The starting design is a 65-residue minibinder that lies against the helices of flagellar protein FlgN from a Gammaproteobacteria bacterium.

Target sequence: MAIAELSLILQDITEHLTQLVRTLESEHLALVDNDLDAIIQAASDKNRSFELLEDLEKERHALLLAAGLDFDRNGIMAYLQRGTPRTRSETATLWQQIETLTHRCRKQNQINGIMLEKNRRRTEKALAILKGQTPQTATYTASGETCHTQPRHSLAKA

Starting binder sequence: VAEEFDKLFKPFKADTEDDEDAPEEERFRRNSLSGVLLSIKMMLELKKLILMMVKEKKKKKGGNN

The predicted pose of the binder on its target:
């Protein structure tokens, strides 16, 4: 049953990593648009996925530690030797998916971090202007209003 | 708070970069699920600092014309 428990943990990790990838991609878009409200929303969504994954990772580490194994790929592979051939195959597939999703998360998080720093500098410049003028003329308007919102709808005026 | 952001961003940036010259254990840790979660935690903290900066400046600007 120990190997089946690892499989369940890895299934849950895979599910939440998939959601985390989506959240990181939404964060990326929010950062590109410099949309502060969207950045805040993405951070909230990301924090929820992160907390769940952190708990699951604790459970994974506890299983591997109890077996006297490292937490890395070698530890996973050694743990899989305890199971049946079918259980080993299923769990190895889940781990491969986790490795792939983890790399996607790593790359996107790196990109998002660089963009966050750029947005911080732009936000600081905009706040300095607001202290002298108040209007948010350049930085915060970069975004959502440009969507097809159709105000171009010059015709909405119609 | 900008100083605090830079103190957190430097290790965050170093942790997320691909450094082929780094020791093998460090490279593995950075690419592991636990390592990526740590980097995401750092990013969450960086965002909290920026949000705190914005909120504090709004409070100070309450007397700002």
């Amino acid at each position: 049953m120990a190997i089946a428990e690892l499989s369940l943990i890895l299934q849950d990790i895979t599910e939440h990593l998939t959601q985390l990838v989506r959240t990181l991609e939404s964060e990326h878009l929010a950062l590109v648009d410099n949309d502060l409200d969207a950045i805040i929303q993405a951070a909230s969504d990301k924090n929820r996925s992160f907390e769940l994954l952190e708990d699951l990772e604790k459970e994974r580490h506890a299983l591997l530690l109890a077996a006297g194994l490292d937490f890395d790929r070698n530890g996973i592979m050694a743990y899989l030797q305890r199971g049946t051939p079918r259980t080993r195959s299923e769990t190895a597939t889940l781990w491969q998916q986790i490795e792939t999703l983890t790399h996607r998360c790593r790359k996107q998080n790196q990109i998002n971090g660089i963009m966050l720093e750029k947005n911080r500098r732009r936000t600081e410049k905009a706040l300095a202007i607001l202290k002298g003028q108040t209007p948010q003329t350049a930085t915060y308007t970069a975004s959502g209003e440009t969507c097809h919102t159709q105000p171009r709808h010059s015709l909405a005026k119609a | 708070v900008a100083e605090e952001f830079d103190k957190l961003f430097k290790p965050f940036k170093a942790d997320t970069e691909d450094d082929e010259d780094a020791p093998e254990e460090e490279r593995f840790r950075r690419n592991s699920l636990s390592g990526v979660l740590l980097s995401i935690k750092m990013m969450l903290e960086l965002k909290k600092l920026i949000l705190m900066m914005v909120k504090e400046k709004k409070k100070k600007k309450g007397g700002n014309n």

The binder's long third helix runs along FlgN, from L33 beside target I13 and L17 to K57 beside target L127. Its first helix rests F5, F9 and F12 on the target's N109 to R120 stretch, and the region between these helices gathers around target R106. All structures and outcomes here are computed predictions, with no experiment behind them. Each trial changes the parent sequence, meaning the best design so far.

## Trial 1: S34N

Binder S34, early in the third helix, hydrogen-bonds to target E57 and H61. Does S34N make a better, worse or equivalent binder?

A far worse one is predicted, with no reliable bound structure to inspect. Asparagine can also form hydrogen bonds, but may be too long to reproduce serine's geometry. S34 stays.

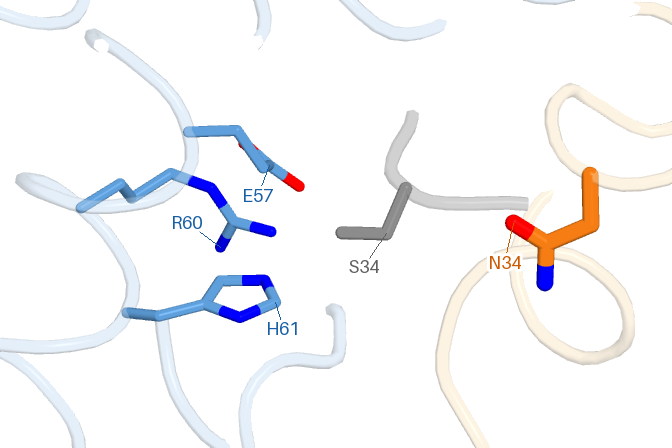
S34N is overlaid on the parent's pose, with the old side chain gray, the new one orange and target E57, R60 and H61 blue. Here and below, any dashes link polar atoms that lie close in one sampled model; the text goes by what most predictions agree on, which may be fewer bonds.

## Trial 2: S32R and K61N

Binder S32, in the loop before the third helix, grazes target T102, while K61, late in that helix, brushes target L130 and K131. Do S32R and K61N together compromise binding?

Yes, predicted binding suffers severely, and the binder's placement becomes uncertain. The faint original contacts do not explain this. Arginine might crowd the loop, but the two effects cannot be separated. Neither replacement is kept.

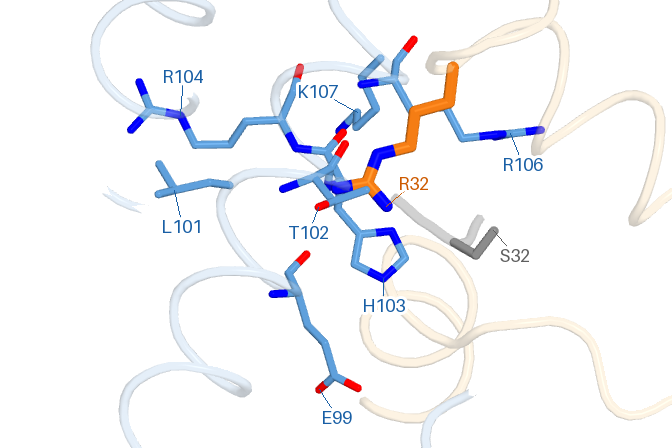
S32R is overlaid on the parent's pose, with target residues including T102, H103 and R106.

## Trial 3: I50Q

I50, on the binder's third helix, rests against target L116 and R120. Does the binder hold the target better with I50Q?

No, it is expected to bind far worse, and no dependable pose emerges. Glutamine's flexible, polar side chain probably offers too little nonpolar surface to the leucine and the arginine's hydrocarbon stem. The parent sequence stands.

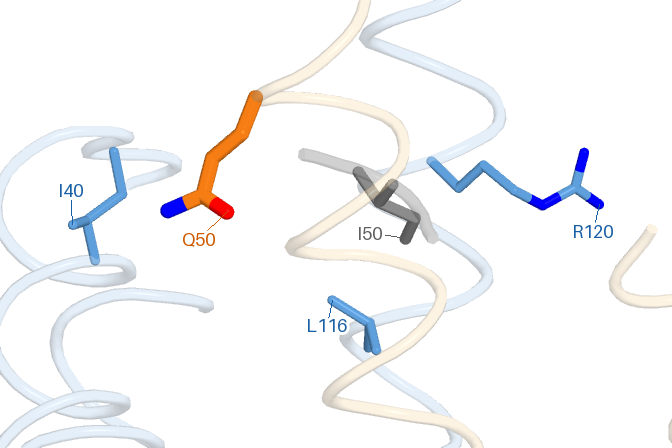
I50Q is overlaid on the parent's pose, with target I40, L116 and R120.

## Trial 4: N31Q and L37W

Binder N31, in the second helix, hydrogen-bonds to target R106, and L37, in the third, nestles against target F50 and L53. Are N31Q and L37W likely to hurt the interaction?

Yes, the predicted harm is large, and the complex cannot be modelled with confidence. Glutamine may overreach the hydrogen bond, or tryptophan may overfill the leucine's space. Either could be responsible, and both are dropped.

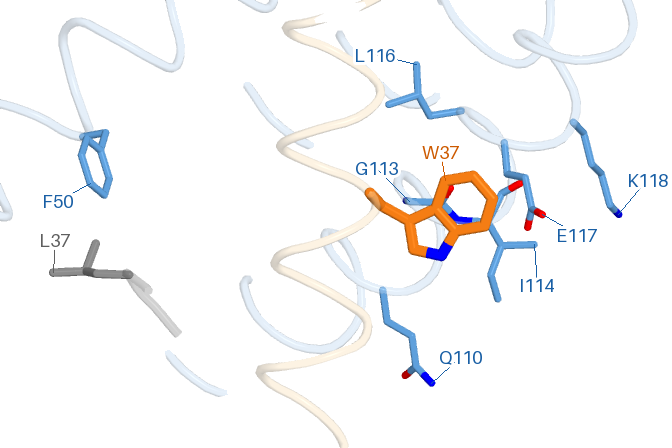
L37W is overlaid on the parent's pose, with target residues including F50, G113 and L116.

## Trial 5: L33G

Binder L33 opens the third helix, touching target I13, L17 and E57. Does L33G leave binding intact?

No, computed binding is greatly impaired, with no trustworthy pose. Glycine removes the hydrophobic side chain and tends to loosen helices, both plausible causes. L33 is retained.

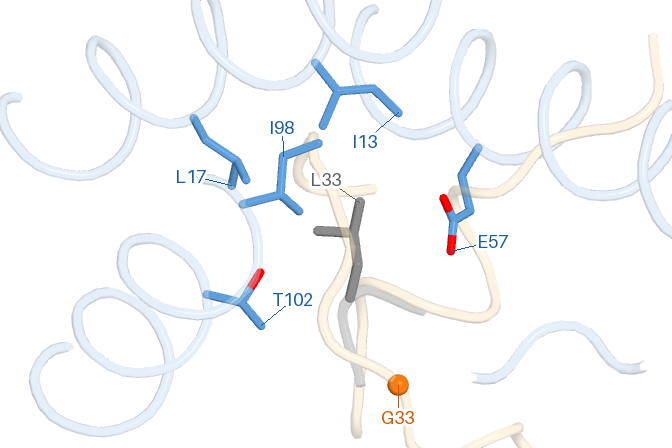
L33G is overlaid on the parent's pose, with target I13, L17, E57, I98 and T102.

## Trial 6: K47I

Binder K47, midway along the third helix, touches target E27, A43 and L116. It forms a salt bridge with target E27 and a hydrogen bond to the backbone of target I39, and lies near the positive target K46. Is K47I likely to make the binder stickier?

Yes, it is predicted to be far stickier. I47 lies against target L116, and binder L44 gains contact with target A43. The lysine's polar bonds probably did not repay the cost of holding a charge among nonpolar groups and beside another lysine. This variant becomes the parent sequence.

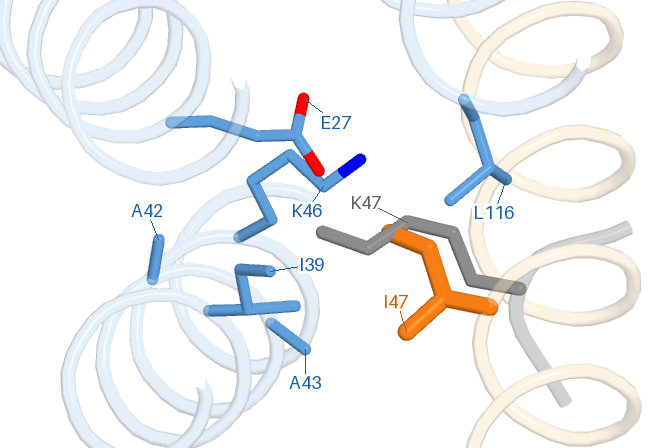
K47I is shown with target E27, I39, A42, A43, K46 and L116.

## Trial 7: E17D

Binder E17, in the loop after the first helix, makes a backbone hydrogen bond to target R106. Is the E17D variant a better, worse or equivalent binder?

It is about equivalent in the prediction. D17 makes the same bond, presumably because shortening the side chain leaves the backbone in place. The replacement is not carried forward.

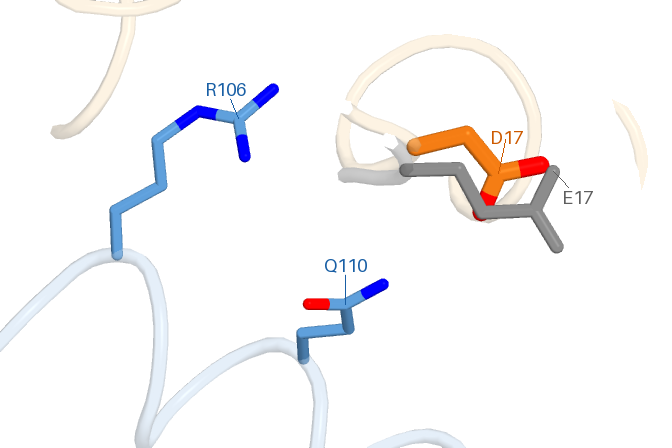
E17D is shown with target R106 and Q110.

## Trial 8: S32P

The binder's loop residue S32 has only a glancing contact with target T102. Does S32P compromise binding relative to the parent sequence?

Yes, modelled binding weakens. P32 settles against target W95 and T102, and binder I40 gains target L24 and F50. However, binder E17, D18 and N31 lose their polar bonds to target R106. Proline's rigid backbone may reshape the loop, costing more than the added packing returns. S32 remains.

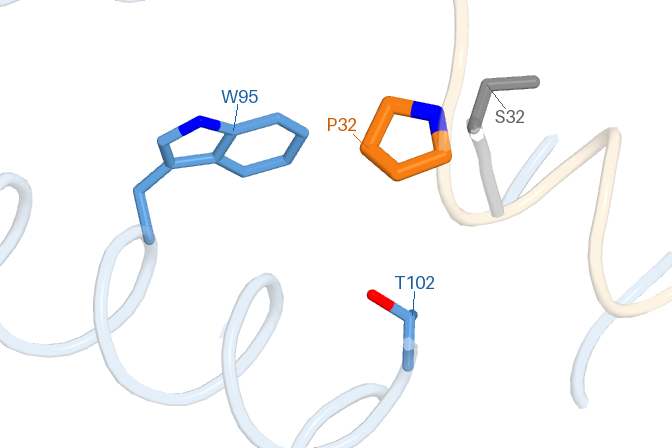
S32P is shown with target W95 and T102.

## Trial 9: D6Q and S39L

Binder D6, in the first helix, forms a salt bridge with target R120, and S39, in the third, makes a backbone hydrogen bond to target N109. Does binding improve with D6Q and S39L?

No, it is predicted to worsen. Q6 only skims target E117 and R120, L39 keeps the backbone bond, and binder M43 gains contact with target N109. Leucine may be too bulky here, or glutamine may contribute too little, but the pair leaves the cause open. Neither is adopted.

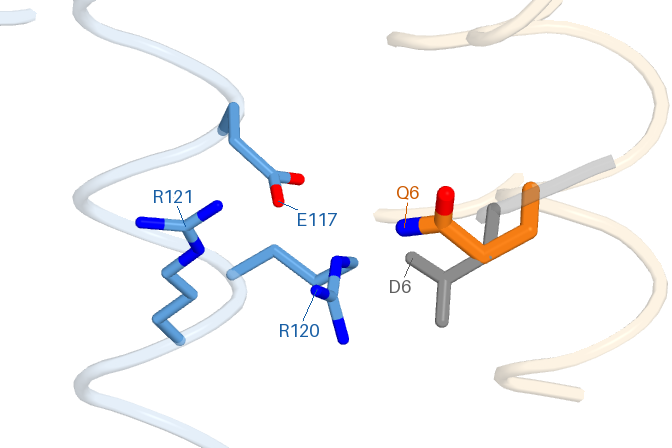
D6Q is shown with target E117, R120 and R121.

## Trial 10: V36D

V36, on the binder's third helix, fits against target T102, C105 and R106. Does binding survive V36D intact?

No, predicted binding falls sharply, and no convincing bound arrangement is found. Despite the nearby arginine, aspartate would probably have to shed water to occupy a spot suited to a nonpolar group. V36 stays.

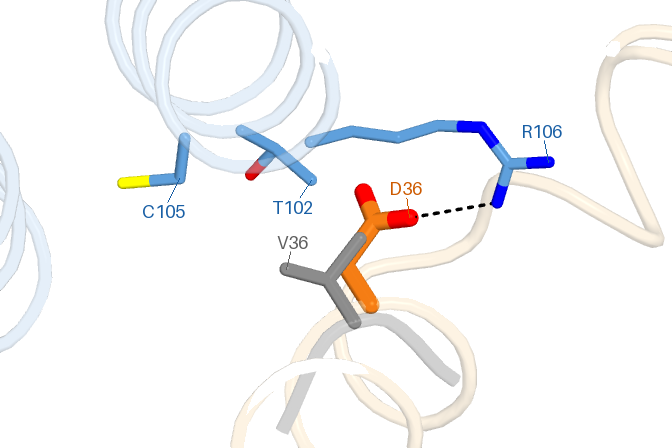
V36D is shown with target T102, C105 and R106.

## Trial 11: E17D and L44I

The binder's loop residue E17 has a backbone bond to target R106, while L44, in the third helix, meets target A43, K46 and N47. Are E17D and L44I likely to tighten the binder's grip?

No, the computed grip is about unchanged. D17 keeps its bond, I44 retains target K46 and N47 but not A43, and binder T16 adds a backbone hydrogen bond to target Q110. Since E17D alone is neutral, isoleucine appears tolerated too. The parent sequence stands.

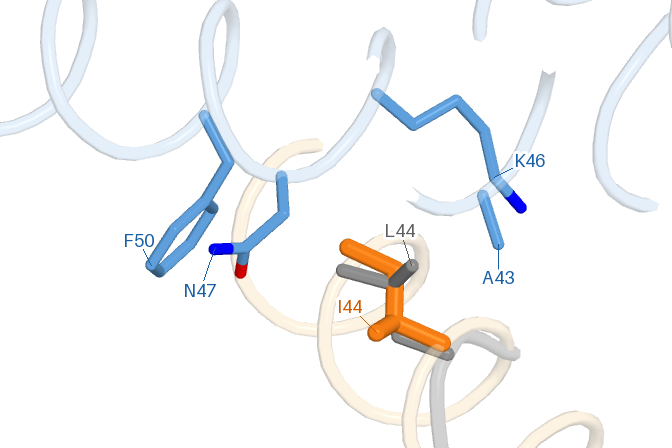
L44I is shown with target A43, K46, N47 and F50.

## Trial 12: K57R

Binder K57, toward the end of the third helix, leans on target L127. Does K57R give a better, worse or equivalent binder?

The prediction is a roughly equivalent one. R57 touches target T123 instead, so one long, positive side chain seems to substitute for another. K57 is kept.

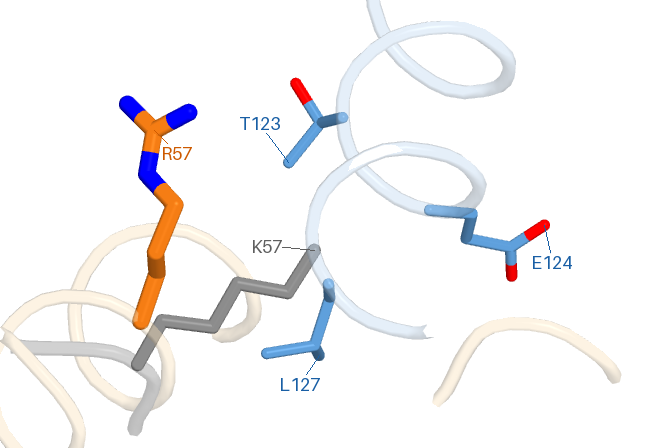
K57R is shown with target T123, E124 and L127.

## Trial 13: N64D

N64, near the binder's C-terminus, makes no lasting contact with FlgN. Does N64D compromise binding?

No, it is expected to bind about as well as the parent sequence. D64 also stays clear of the target, which probably explains why the added charge matters little. It is not retained.

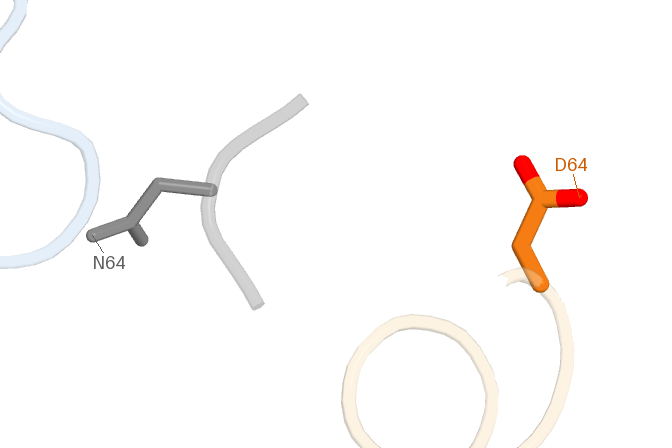
N64D is shown with the parent overlaid on the variant's pose and no target residue near enough to draw.

## Trial 14: D6K and D15E

In the binder's first helix, D6 pairs with the charge of target R120, and D15 just reaches target R106. Does the binder engage the target better with D6K and D15E?

Yes, predicted binding improves, even though K6 replaces the salt bridge with a like charge near target R120. Binder E15 and R30 gain backbone hydrogen bonds to target R106, while binder N31 trades its hydrogen bond there for packing. A better fit around that arginine may outweigh the repulsion, though neither replacement can be credited alone. Both enter the parent sequence.

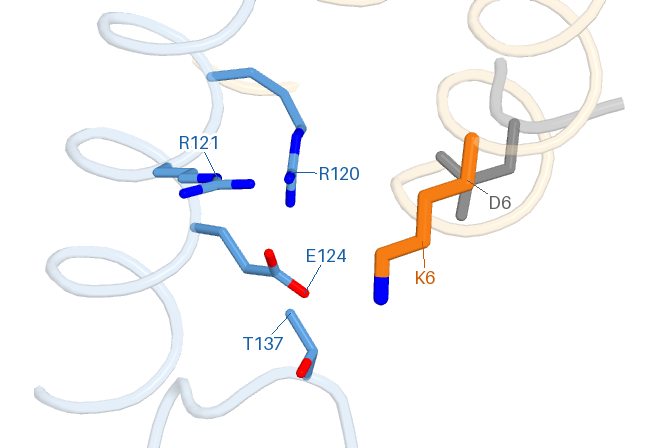
D6K is shown with target R120, R121, E124 and T137.

## Trial 15: I50Y

Binder I50 still sits against target L116 and R120 from the third helix. Is I50Y likely to hurt the interaction?

No, it is predicted to help. Y50 keeps both contacts, adds target N119 and hydrogen-bonds to target N34. Binder K6 now lies along target R120 and forms a salt bridge with target E124, and binder K57 reaches target T123. Unlike glutamine, tyrosine carries its polar tip on a broad ring, which probably lets it add a bond while preserving the packing. Y50 joins the parent sequence.

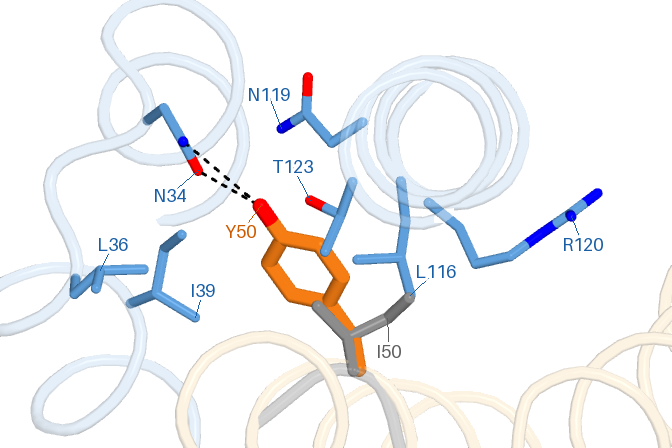
I50Y is shown with target N34, L36, I39, L116, N119, R120 and T123.

## Trial 16: K6H and E15H

In the binder's first helix, K6 touches the like-charged target R120 and pairs with target E124, while E15 has a backbone bond to target R106. Do K6H and E15H leave binding intact?

No, modelled binding is impaired. H6 has no persistent contact, and H15 scarcely reaches target R106. Binder F5 also loses target E117, and binder R30 loses its backbone bond to target R106. The shorter, mostly neutral histidines may seat the helix less well, though their separate effects are unknown. Both are discarded.

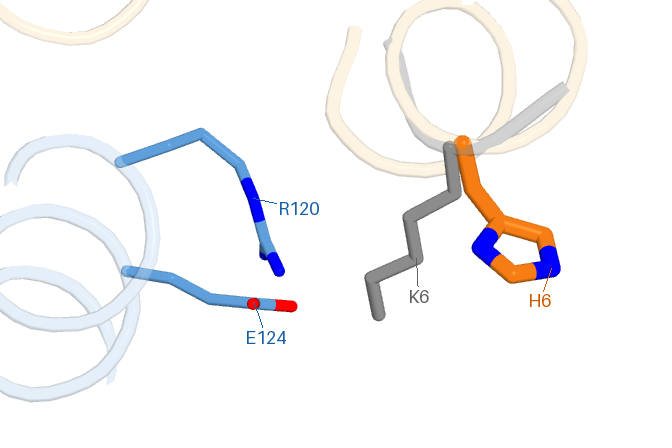
K6H is shown with target R120 and E124.

## What FlgN wants from a binder

The best design carries D6K, D15E, K47I and I50Y. It is predicted to bind far better than the start, with a confidently modelled interface.

Final binder sequence: VAEEFKKLFKPFKAETEDDEDAPEEERFRRNSLSGVLLSIKMMLELIKLYLMMVKEKKKKKGGNN

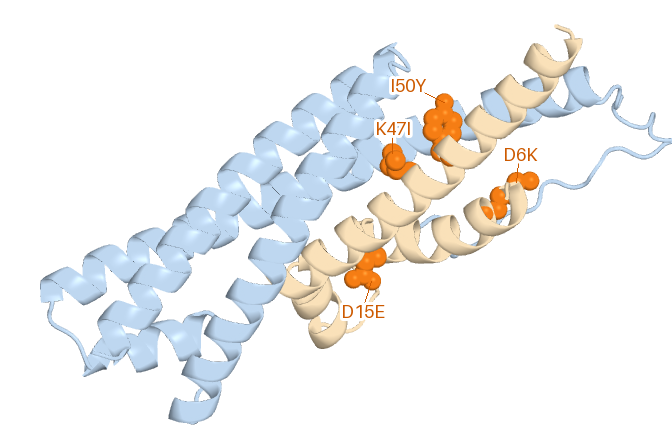
The final complex shows the target in pale blue, the binder in pale orange and the side chains that differ from the start as orange spheres.

The predictions favor a hydrophobic face on the binder's third helix, built from L33, V36, L37, I40, M43, L44 and I47. The clearest gains come from isoleucine over lysine at position 47 and from tyrosine at 50, which combines packing with a hydrogen bond. Binder F5, F9 and F12 add a second nonpolar patch, though they, like I40 and M43, are never varied.

Among polar contacts, the predictions favor a small serine at binder position 34, facing target E57, and a cradle for target R106 formed by binder residues 15 to 18, 30 and 31. Binder K6 and E15 are favored as a pair, while positions 17, 44, 57 and 64 tolerate the similar residues tried.

They argue against glycine at binder position 33, asparagine at 34, a negative charge at 36, glutamine at 50 and proline at 32. The larger side chains tried at 31, 37 and 39, and arginine at 32, remain suspect, but each appears only alongside another replacement.